# Substitutions in a nanobody designed against a DksA C4-type domain-containing protein

The target was a bacterial DksA C4-type domain-containing protein, or possibly one domain of it. Its modelled binding site combined loops with helices bearing acidic, basic and hydrophobic side chains.

Target sequence: MDKALEQKLIERWPNWFNTEGDVRDTAMPRGFEHGDGWFDILWRLCVDLEPLVAEFEQAAGCQFEILQVKEKFGELRIHVNHANDAIRERIGVAKEEAYRTCEVCGQPGQRREGGWIKTLCDEHAGAHGEHQGSPEFEQQ

Starting nanobody sequence: DVQLQESGGGLVQAGGSLRLSCAASGSISDFFNVGWWRQAPGKEREFVARIYFLEIIKLADSVKGRFTISIDSAENTLALQMNRLKPEDTAVYYCFATSSERYWGQGTQVTVSS

A model of the two together, with the target as the first chain:
Amino acid sequence: MDKALEQKLIERWPNWFNTEGDVRDTAMPRGFEHGDGWFDILWRLCVDLEPLVAEFEQAAGCQFEILQVKEKFGELRIHVNHANDAIRERIGVAKEEAYRTCEVCGQPGQRREGGWIKTLCDEHAGAHGEHQGSPEFEQQ
Amino acid sequence: DVQLQESGGGLVQAGGSLRLSCAASGSISDFFNVGWWRQAPGKEREFVARIYFLEIIKLADSVKGRFTISIDSAENTLALQMNRLKPEDTAVYYCFATSSERYWGQGTQVTVSS
Repeated sequence: MDKALEQKLIERWPNWFNTEGDVRDTAMPRGFEHGDGWFDILWRLCVDLEPLVAEFEQAAGCQFEILQVKEKFGELRIHVNHANDAIRERIGVAKEEAYRTCEVCGQPGQRREGGWIKTLCDEHAGAHGEHQGSPEFEQQ
Repeated sequence: DVQLQESGGGLVQAGGSLRLSCAASGSISDFFNVGWWRQAPGKEREFVARIYFLEIIKLADSVKGRFTISIDSAENTLALQMNRLKPEDTAVYYCFATSSERYWGQGTQVTVSS
């Protein structure tokens, strides 16, 4: 993701995004491994997680961390160290939203299959479809 | 509740320019993401331009070098300067602002004749 956008997330929630940790313990030194189109989803997720994480950390006596944020097979994948059901549910809502959102620009999108599976709008699906020597457009 | 009102649409010849404005009932600085989408007849709505945190600008590839997005803090308005307009830019243009929810204006028609 754009480094300026990543920095906004990291600076706002510095205790969740350890970018200086050992890569054996966290992937966050690699940044957010997806396109800019999912930034709004992540920002709203983190805002909503604030009260949930605060309650969870106090009750469980742990420190919450987000260990990895990436795209894989057109899906937003978020790995955390510790979570209760409320945190997992809210993360699930963000993942469902991302499944309907173009990873590149954030407009409505869908999973596009081919040699490289992505979640894209029609505009960006045209560029992606060139991998197979023909457009890889799903049925519209 | 936030209200957004677009203005500045109209009919223009190809190669011409238009400036769209969006007025907000609340402060634009209260939103982390503000910008413009458009929808042409028979097409899905598409992203045009946005500003994150009043500073980080993103433009769709189709409008880079032709369109400029800006905020007038004194007027509390979002603007879209559209230059070298093409018939393909014909659409209803919607401003949006995002905080806990995304808010949309009613849209303004832009028609580019050849």

All structures, and the outcomes judged from their interfaces, were computed rather than measured. Numbering is sequential along each chain and follows no antibody scheme. Each variant was made from the template, the best nanobody so far. Residues belong to the nanobody unless identified as the target's.

## Ile56Glu + Arg102His

In CDR2, Ile56 packed against target Ala4, Leu5 and Lys8, while Arg102 in CDR3 formed a salt bridge with target Asp40. The predicted direction of binding was sharply downward. No reliable pose emerged; a carboxylate may have suited the largely nonpolar surroundings of position 56 poorly.

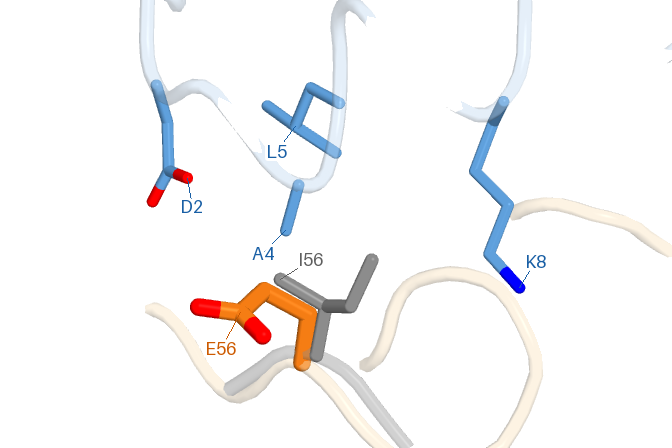
Ile56Glu near target Ala4, Leu5 and Lys8, with the old side chain gray, the new one orange and target residues blue. Only one of the repeated predictions is pictured each time, with dashes for its possible hydrogen bonds; the description keeps to bonds found in a majority of the models.

## Phe32Asn + Thr98Tyr

Phe32 in CDR1 lay against target Phe39, Asp40, Trp43 and Arg44, and Thr98 in CDR3 grazed target Asp40. For this variant, modelled binding deteriorated. Asn32 touched only target Trp43, and Tyr52 lost its hydrogen bond to target Asp40. Tyr98 met target Asp40 and hydrogen-bonded to target Arg44, apparently without compensating.

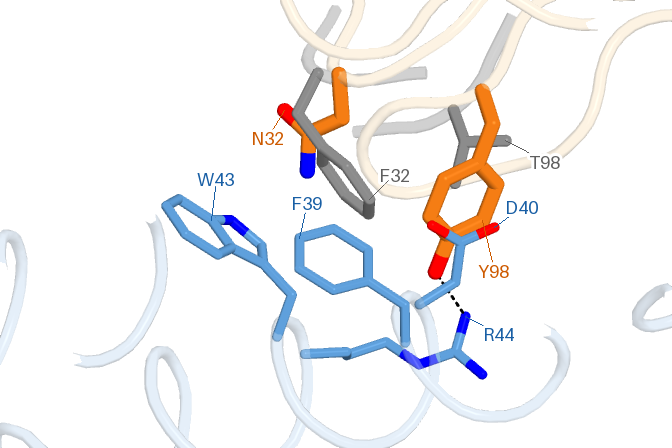
Phe32Asn + Thr98Tyr beside target Phe39, Asp40, Trp43 and Arg44.

## Phe32Tyr + Arg102Lys

Phe32 covered the patch around target Phe39 and Trp43, and Arg102 paired with target Asp40. Predicted binding after these substitutions was stronger, and the variant became the template. Tyr32 retained the aromatic packing and hydrogen-bonded to target Asp40, which Tyr52 now also packed against. These gains may have outweighed the lack of a steady partner for Lys102.

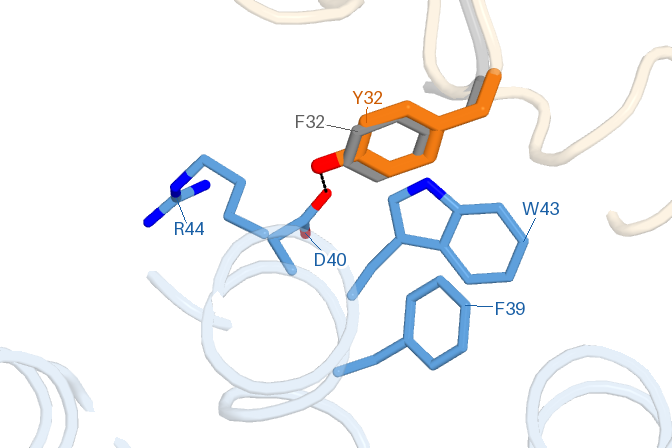
Phe32Tyr beside target Phe39, Asp40, Trp43 and Arg44.

## Tyr32Phe + Lys58Met + Thr98Ser

Tyr32 hydrogen-bonded to target Asp40, Lys58 in CDR2 formed salt bridges with target Asp2 and Asp36, and Thr98 lacked a stable contact. The combination was predicted to be beneficial and was carried forward. Met58 packed against both former partners of Lys58 and reached target Leu5, suggesting that nonpolar contact could replace charge pairing here. Phe32 regained target Arg44, Ser98 brushed that residue, and Lys102 gained a salt bridge with target Glu97, so no single substitution could be credited.

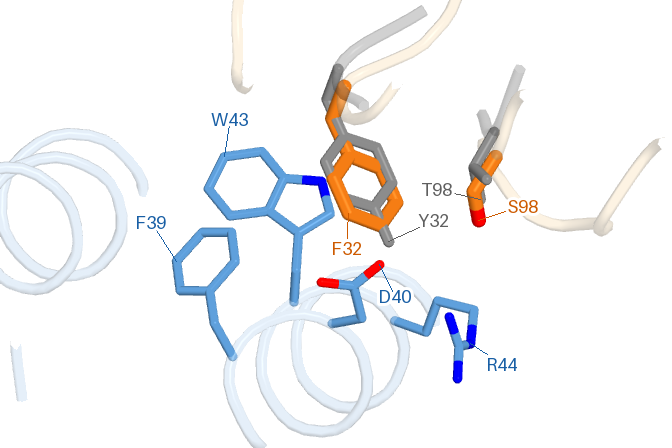
Tyr32Phe + Thr98Ser with target Phe39, Asp40, Trp43 and Arg44.

## Asn33Val + Ser100Arg

Asn33 in CDR1 hydrogen-bonded to target Asp40, and Ser100 in CDR3 scarcely reached target Arg44. With these substitutions, the target was expected to be held more tightly, and the variant became the template. Val33 only grazed target Asp40, but Arg100 lay against target Val47 and formed a salt bridge with target Asp48, while Lys102 gained packing against target Arg44. The broader CDR3 contact probably outweighed the lost hydrogen bond.

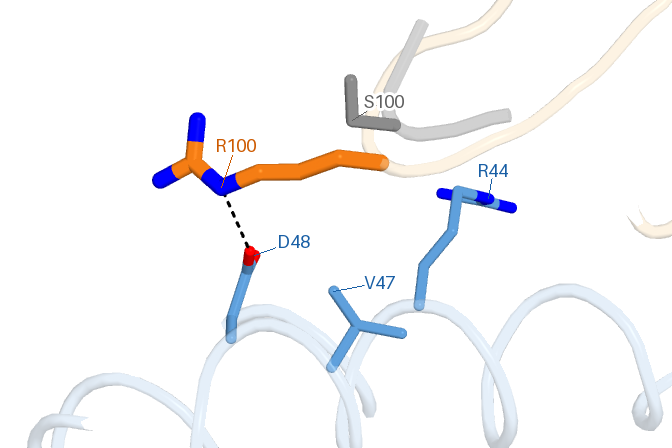
Ser100Arg with target Arg44, Val47 and Asp48.

## Phe53Tyr + Glu55Asp + Arg100Lys

In CDR2, Phe53 contacted target Lys8, Phe39 and Trp43, and Glu55 paired with target Lys8; Arg100 engaged target Val47 and Asp48. Computed binding moved steeply downward. Although each change was conservative, no dependable pose resulted, perhaps because the site tolerated an added hydroxyl or shorter charged side chains poorly.

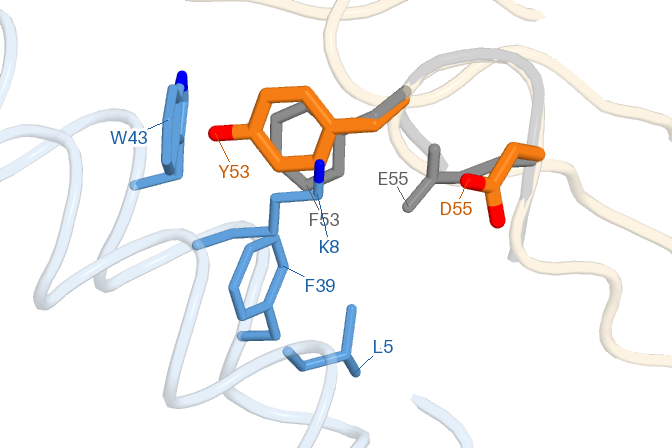
Phe53Tyr + Glu55Asp laid onto the template pose, near target Lys8, Phe39 and Trp43.

## Met58Lys + Lys102Arg

Met58 touched target Asp2, Leu5 and Asp36, while Lys102 lay against target Arg44 and paired with target Glu97. Predicted binding declined for this variant. Lys58 recovered its two salt bridges and Arg102 added one with target Asp40. However, position 58 lost target Leu5 and Tyr52 lost its contacts with target Asp40, which may have mattered more.

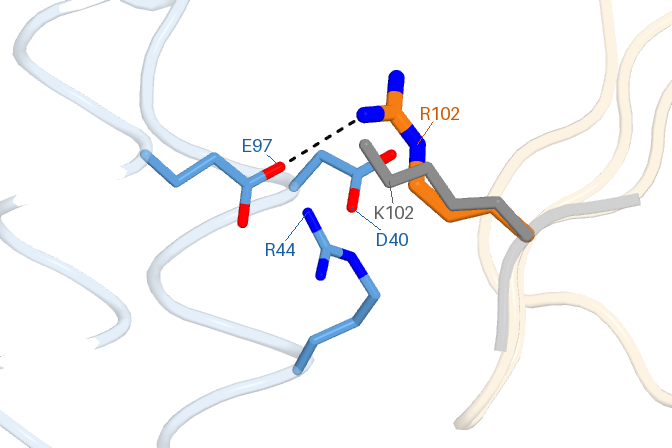
Lys102Arg with target Asp40, Arg44 and Glu97.

## Arg50Tyr + Glu55Thr + Phe96Val

Arg50 in CDR2 hydrogen-bonded to the backbone of target Cys105, Glu55 paired with target Lys8, and Phe96 in CDR3 grazed target Asp40. Modelled binding afterwards was much weaker. The nanobody could not be placed reliably, plausibly because two polar anchors were replaced together.

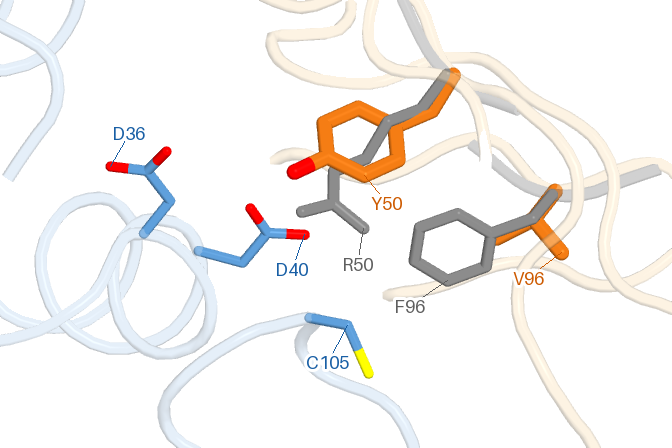
Arg50Tyr + Phe96Val laid onto the template pose, near target Asp36, Asp40 and Cys105.

## Ser98Thr + Ser99Glu + Lys102Ser

Both CDR3 serines lightly touched target Arg44, and Lys102 engaged target Arg44 and Glu97. These substitutions were predicted to be strongly detrimental. Thr98 and Glu99 made only marginal contacts, and Ser102 had no steady partner. Losing the lysine's packing and salt bridge probably contributed, as might adding negative charge near a largely acidic site.

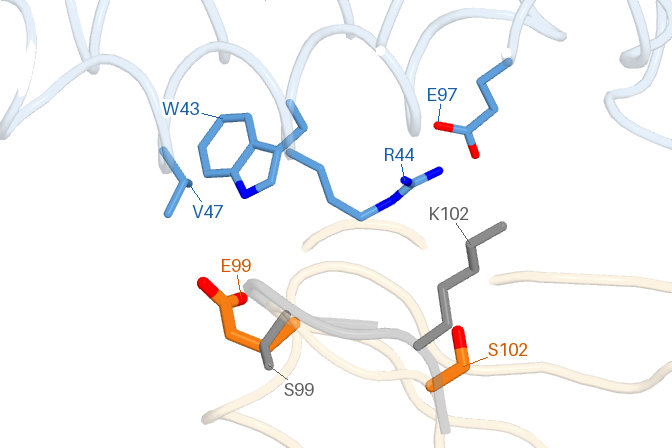
Ser99Glu + Lys102Ser with target Trp43, Arg44, Val47 and Glu97.

## Phe53Val + Lys102Ser

Phe53 rested against target Lys8, Phe39 and Trp43, and Lys102 paired with target Glu97. With this pair substituted, the target was expected to be held far more weakly. No credible pose was obtained. Valine was probably too small to replace the ring, and serine could not supply the salt bridge.

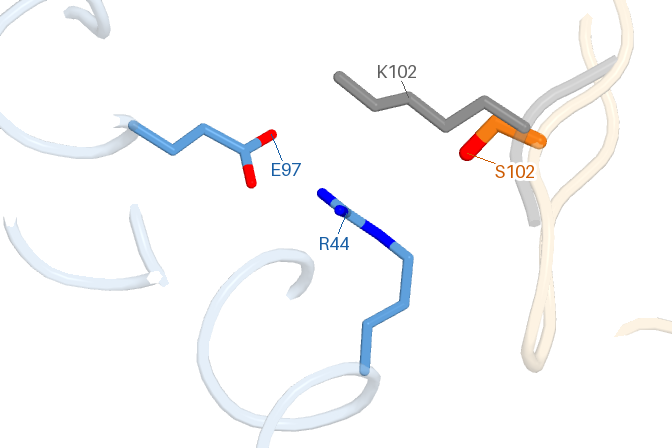
Lys102Ser laid onto the template pose, near target Arg44 and Glu97.

## Phe96Ile + Arg100Lys

Phe96 brushed target Asp40, while Arg100 contacted target Val47 and Asp48. The predicted direction of binding was downward. Ile96 made no stable contact, and Lys100 kept the salt bridge but lost target Val47. Lys102 also ceased packing against target Arg44, suggesting that CDR3 contributed through shape as well as charge.

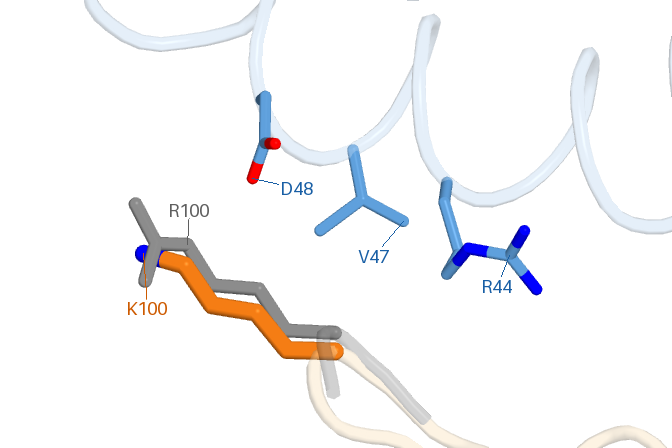
Arg100Lys with target Arg44, Val47 and Asp48.

## Phe53Glu + Arg100Glu

Phe53 sat against target Lys8, Phe39 and Trp43, and Arg100 paired with target Asp48. Computed binding deteriorated severely. No trustworthy pose remained; the glutamates presumably removed aromatic packing at one position and turned attraction into repulsion at the other.

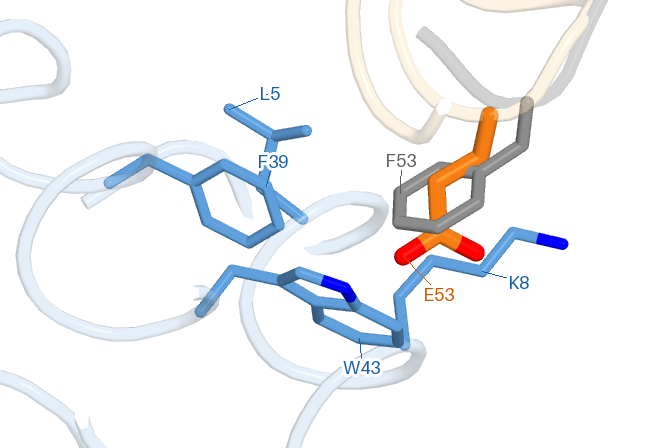
Phe53Glu laid onto the template pose, near target Lys8, Phe39 and Trp43.

## Arg50Trp + Met58Leu + Ser99Trp

Arg50 bonded to the backbone of target Cys105, Met58 touched target Asp2, Leu5 and Asp36, and Ser99 grazed target Arg44. Predicted binding after these changes was far weaker. Without a reliable pose, contacts could not explain the result, although crowding by two indole rings was possible.

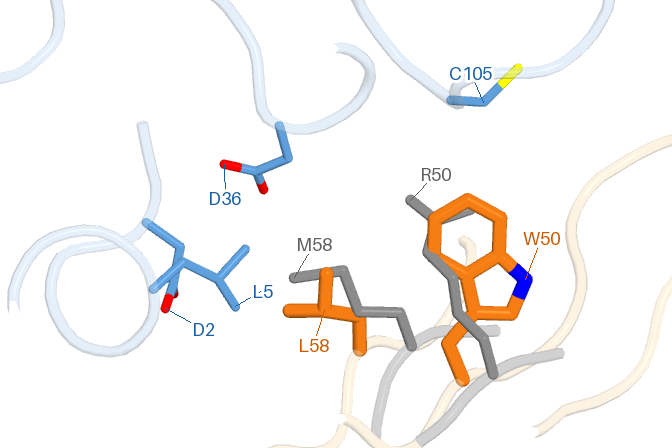
Arg50Trp + Met58Leu with target Asp2, Leu5, Asp36 and Cys105.

## Phe32Leu + Arg50Asp + Glu55Gln

Phe32 covered the target's aromatic patch, Arg50 bonded to target Cys105, and Glu55 paired with target Lys8. Applied to the template, this set was predicted to be highly detrimental. No convincing pose was found, possibly because a ring, a hydrogen-bond donor and a salt bridge were removed at once.

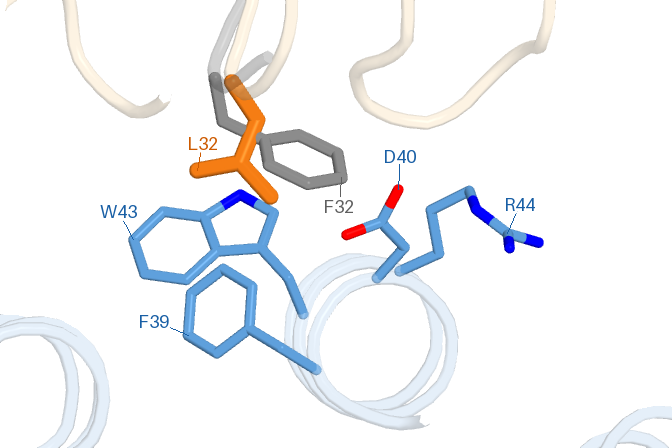
Phe32Leu laid onto the template pose, near target Phe39, Asp40, Trp43 and Arg44.

## Val33Asp + Lys102Arg

Val33 lightly touched target Asp40, and Lys102 engaged target Arg44 and Glu97. This variant was expected to hold the target much more weakly. Asp33 pressed against target Asp40, a likely source of repulsion. Arg102 and Arg50 both paired with that target aspartate, but position 102 lost its previous partners.

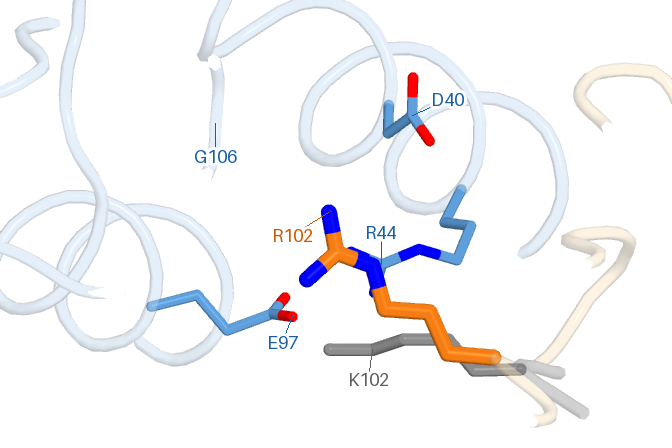
Lys102Arg with target Asp40, Arg44, Glu97 and Gly106.

## Val33Asn + Met58Lys + Lys102Arg

Val33 grazed target Asp40, Met58 contacted target Asp2, Leu5 and Asp36, and Lys102 paired with target Glu97. Modelled binding shifted downward. Asn33 restored its hydrogen bond, Lys58 restored its salt bridges, and Arg102 kept the lysine's partners. Lost methionine packing was again a plausible cause, though it was not isolated.

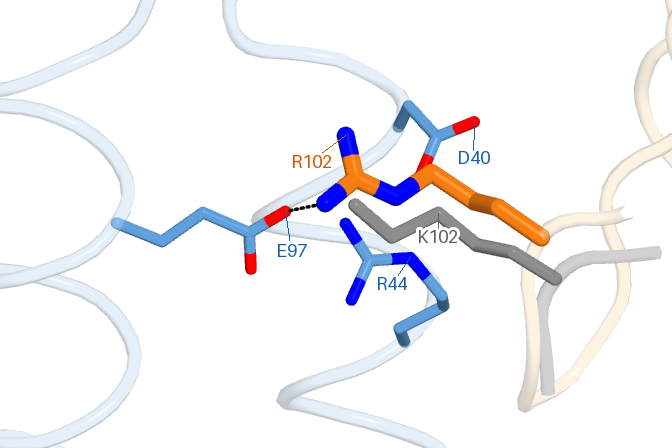
Lys102Arg beside target Asp40, Arg44 and Glu97.

## The final design and the target's preferences

The best design was the template established by Asn33Val + Ser100Arg. Relative to the starting nanobody, it carried Asn33Val + Lys58Met + Thr98Ser + Ser100Arg + Arg102Lys. It was predicted to bind far better, with a confidently modelled interface.

Final nanobody sequence: DVQLQESGGGLVQAGGSLRLSCAASGSISDFFVVGWWRQAPGKEREFVARIYFLEIIMLADSVKGRFTISIDSAENTLALQMNRLKPEDTAVYYCFASSREKYWGQGTQVTVSS

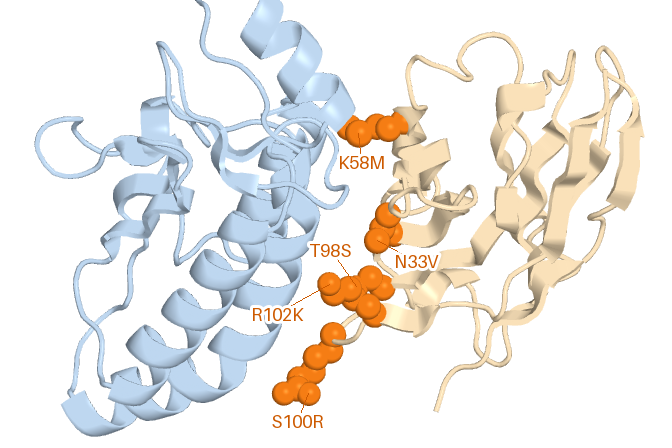
The final complex, with the target pale blue, the nanobody pale orange and side chains differing from the start as orange spheres.

The predictions favored an aromatic core, with Phe32 and Phe53 against target Phe39 and Trp43, and Tyr52 hydrogen-bonded to target Asp40; tyrosine was also accommodated at position 32. Beside this core, they favored nonpolar Ile56 and Met58 against target Leu5. The preferred polar anchors were Arg50 to the backbone of target Cys105, Glu55 to target Lys8, Arg100 to target Asp48 and Lys102 to target Glu97, the last two also providing packing.

Because substitutions always came in groups, these individual preferences remained inferences. The predictions disfavored variants that removed the rings at 32 or 53, replaced Arg50 or Glu55, shortened Lys102 to serine, or introduced acidic residues at 33, 50, 53, 56, 99 or 100. They also disfavored variants that gained salt bridges at the expense of packing.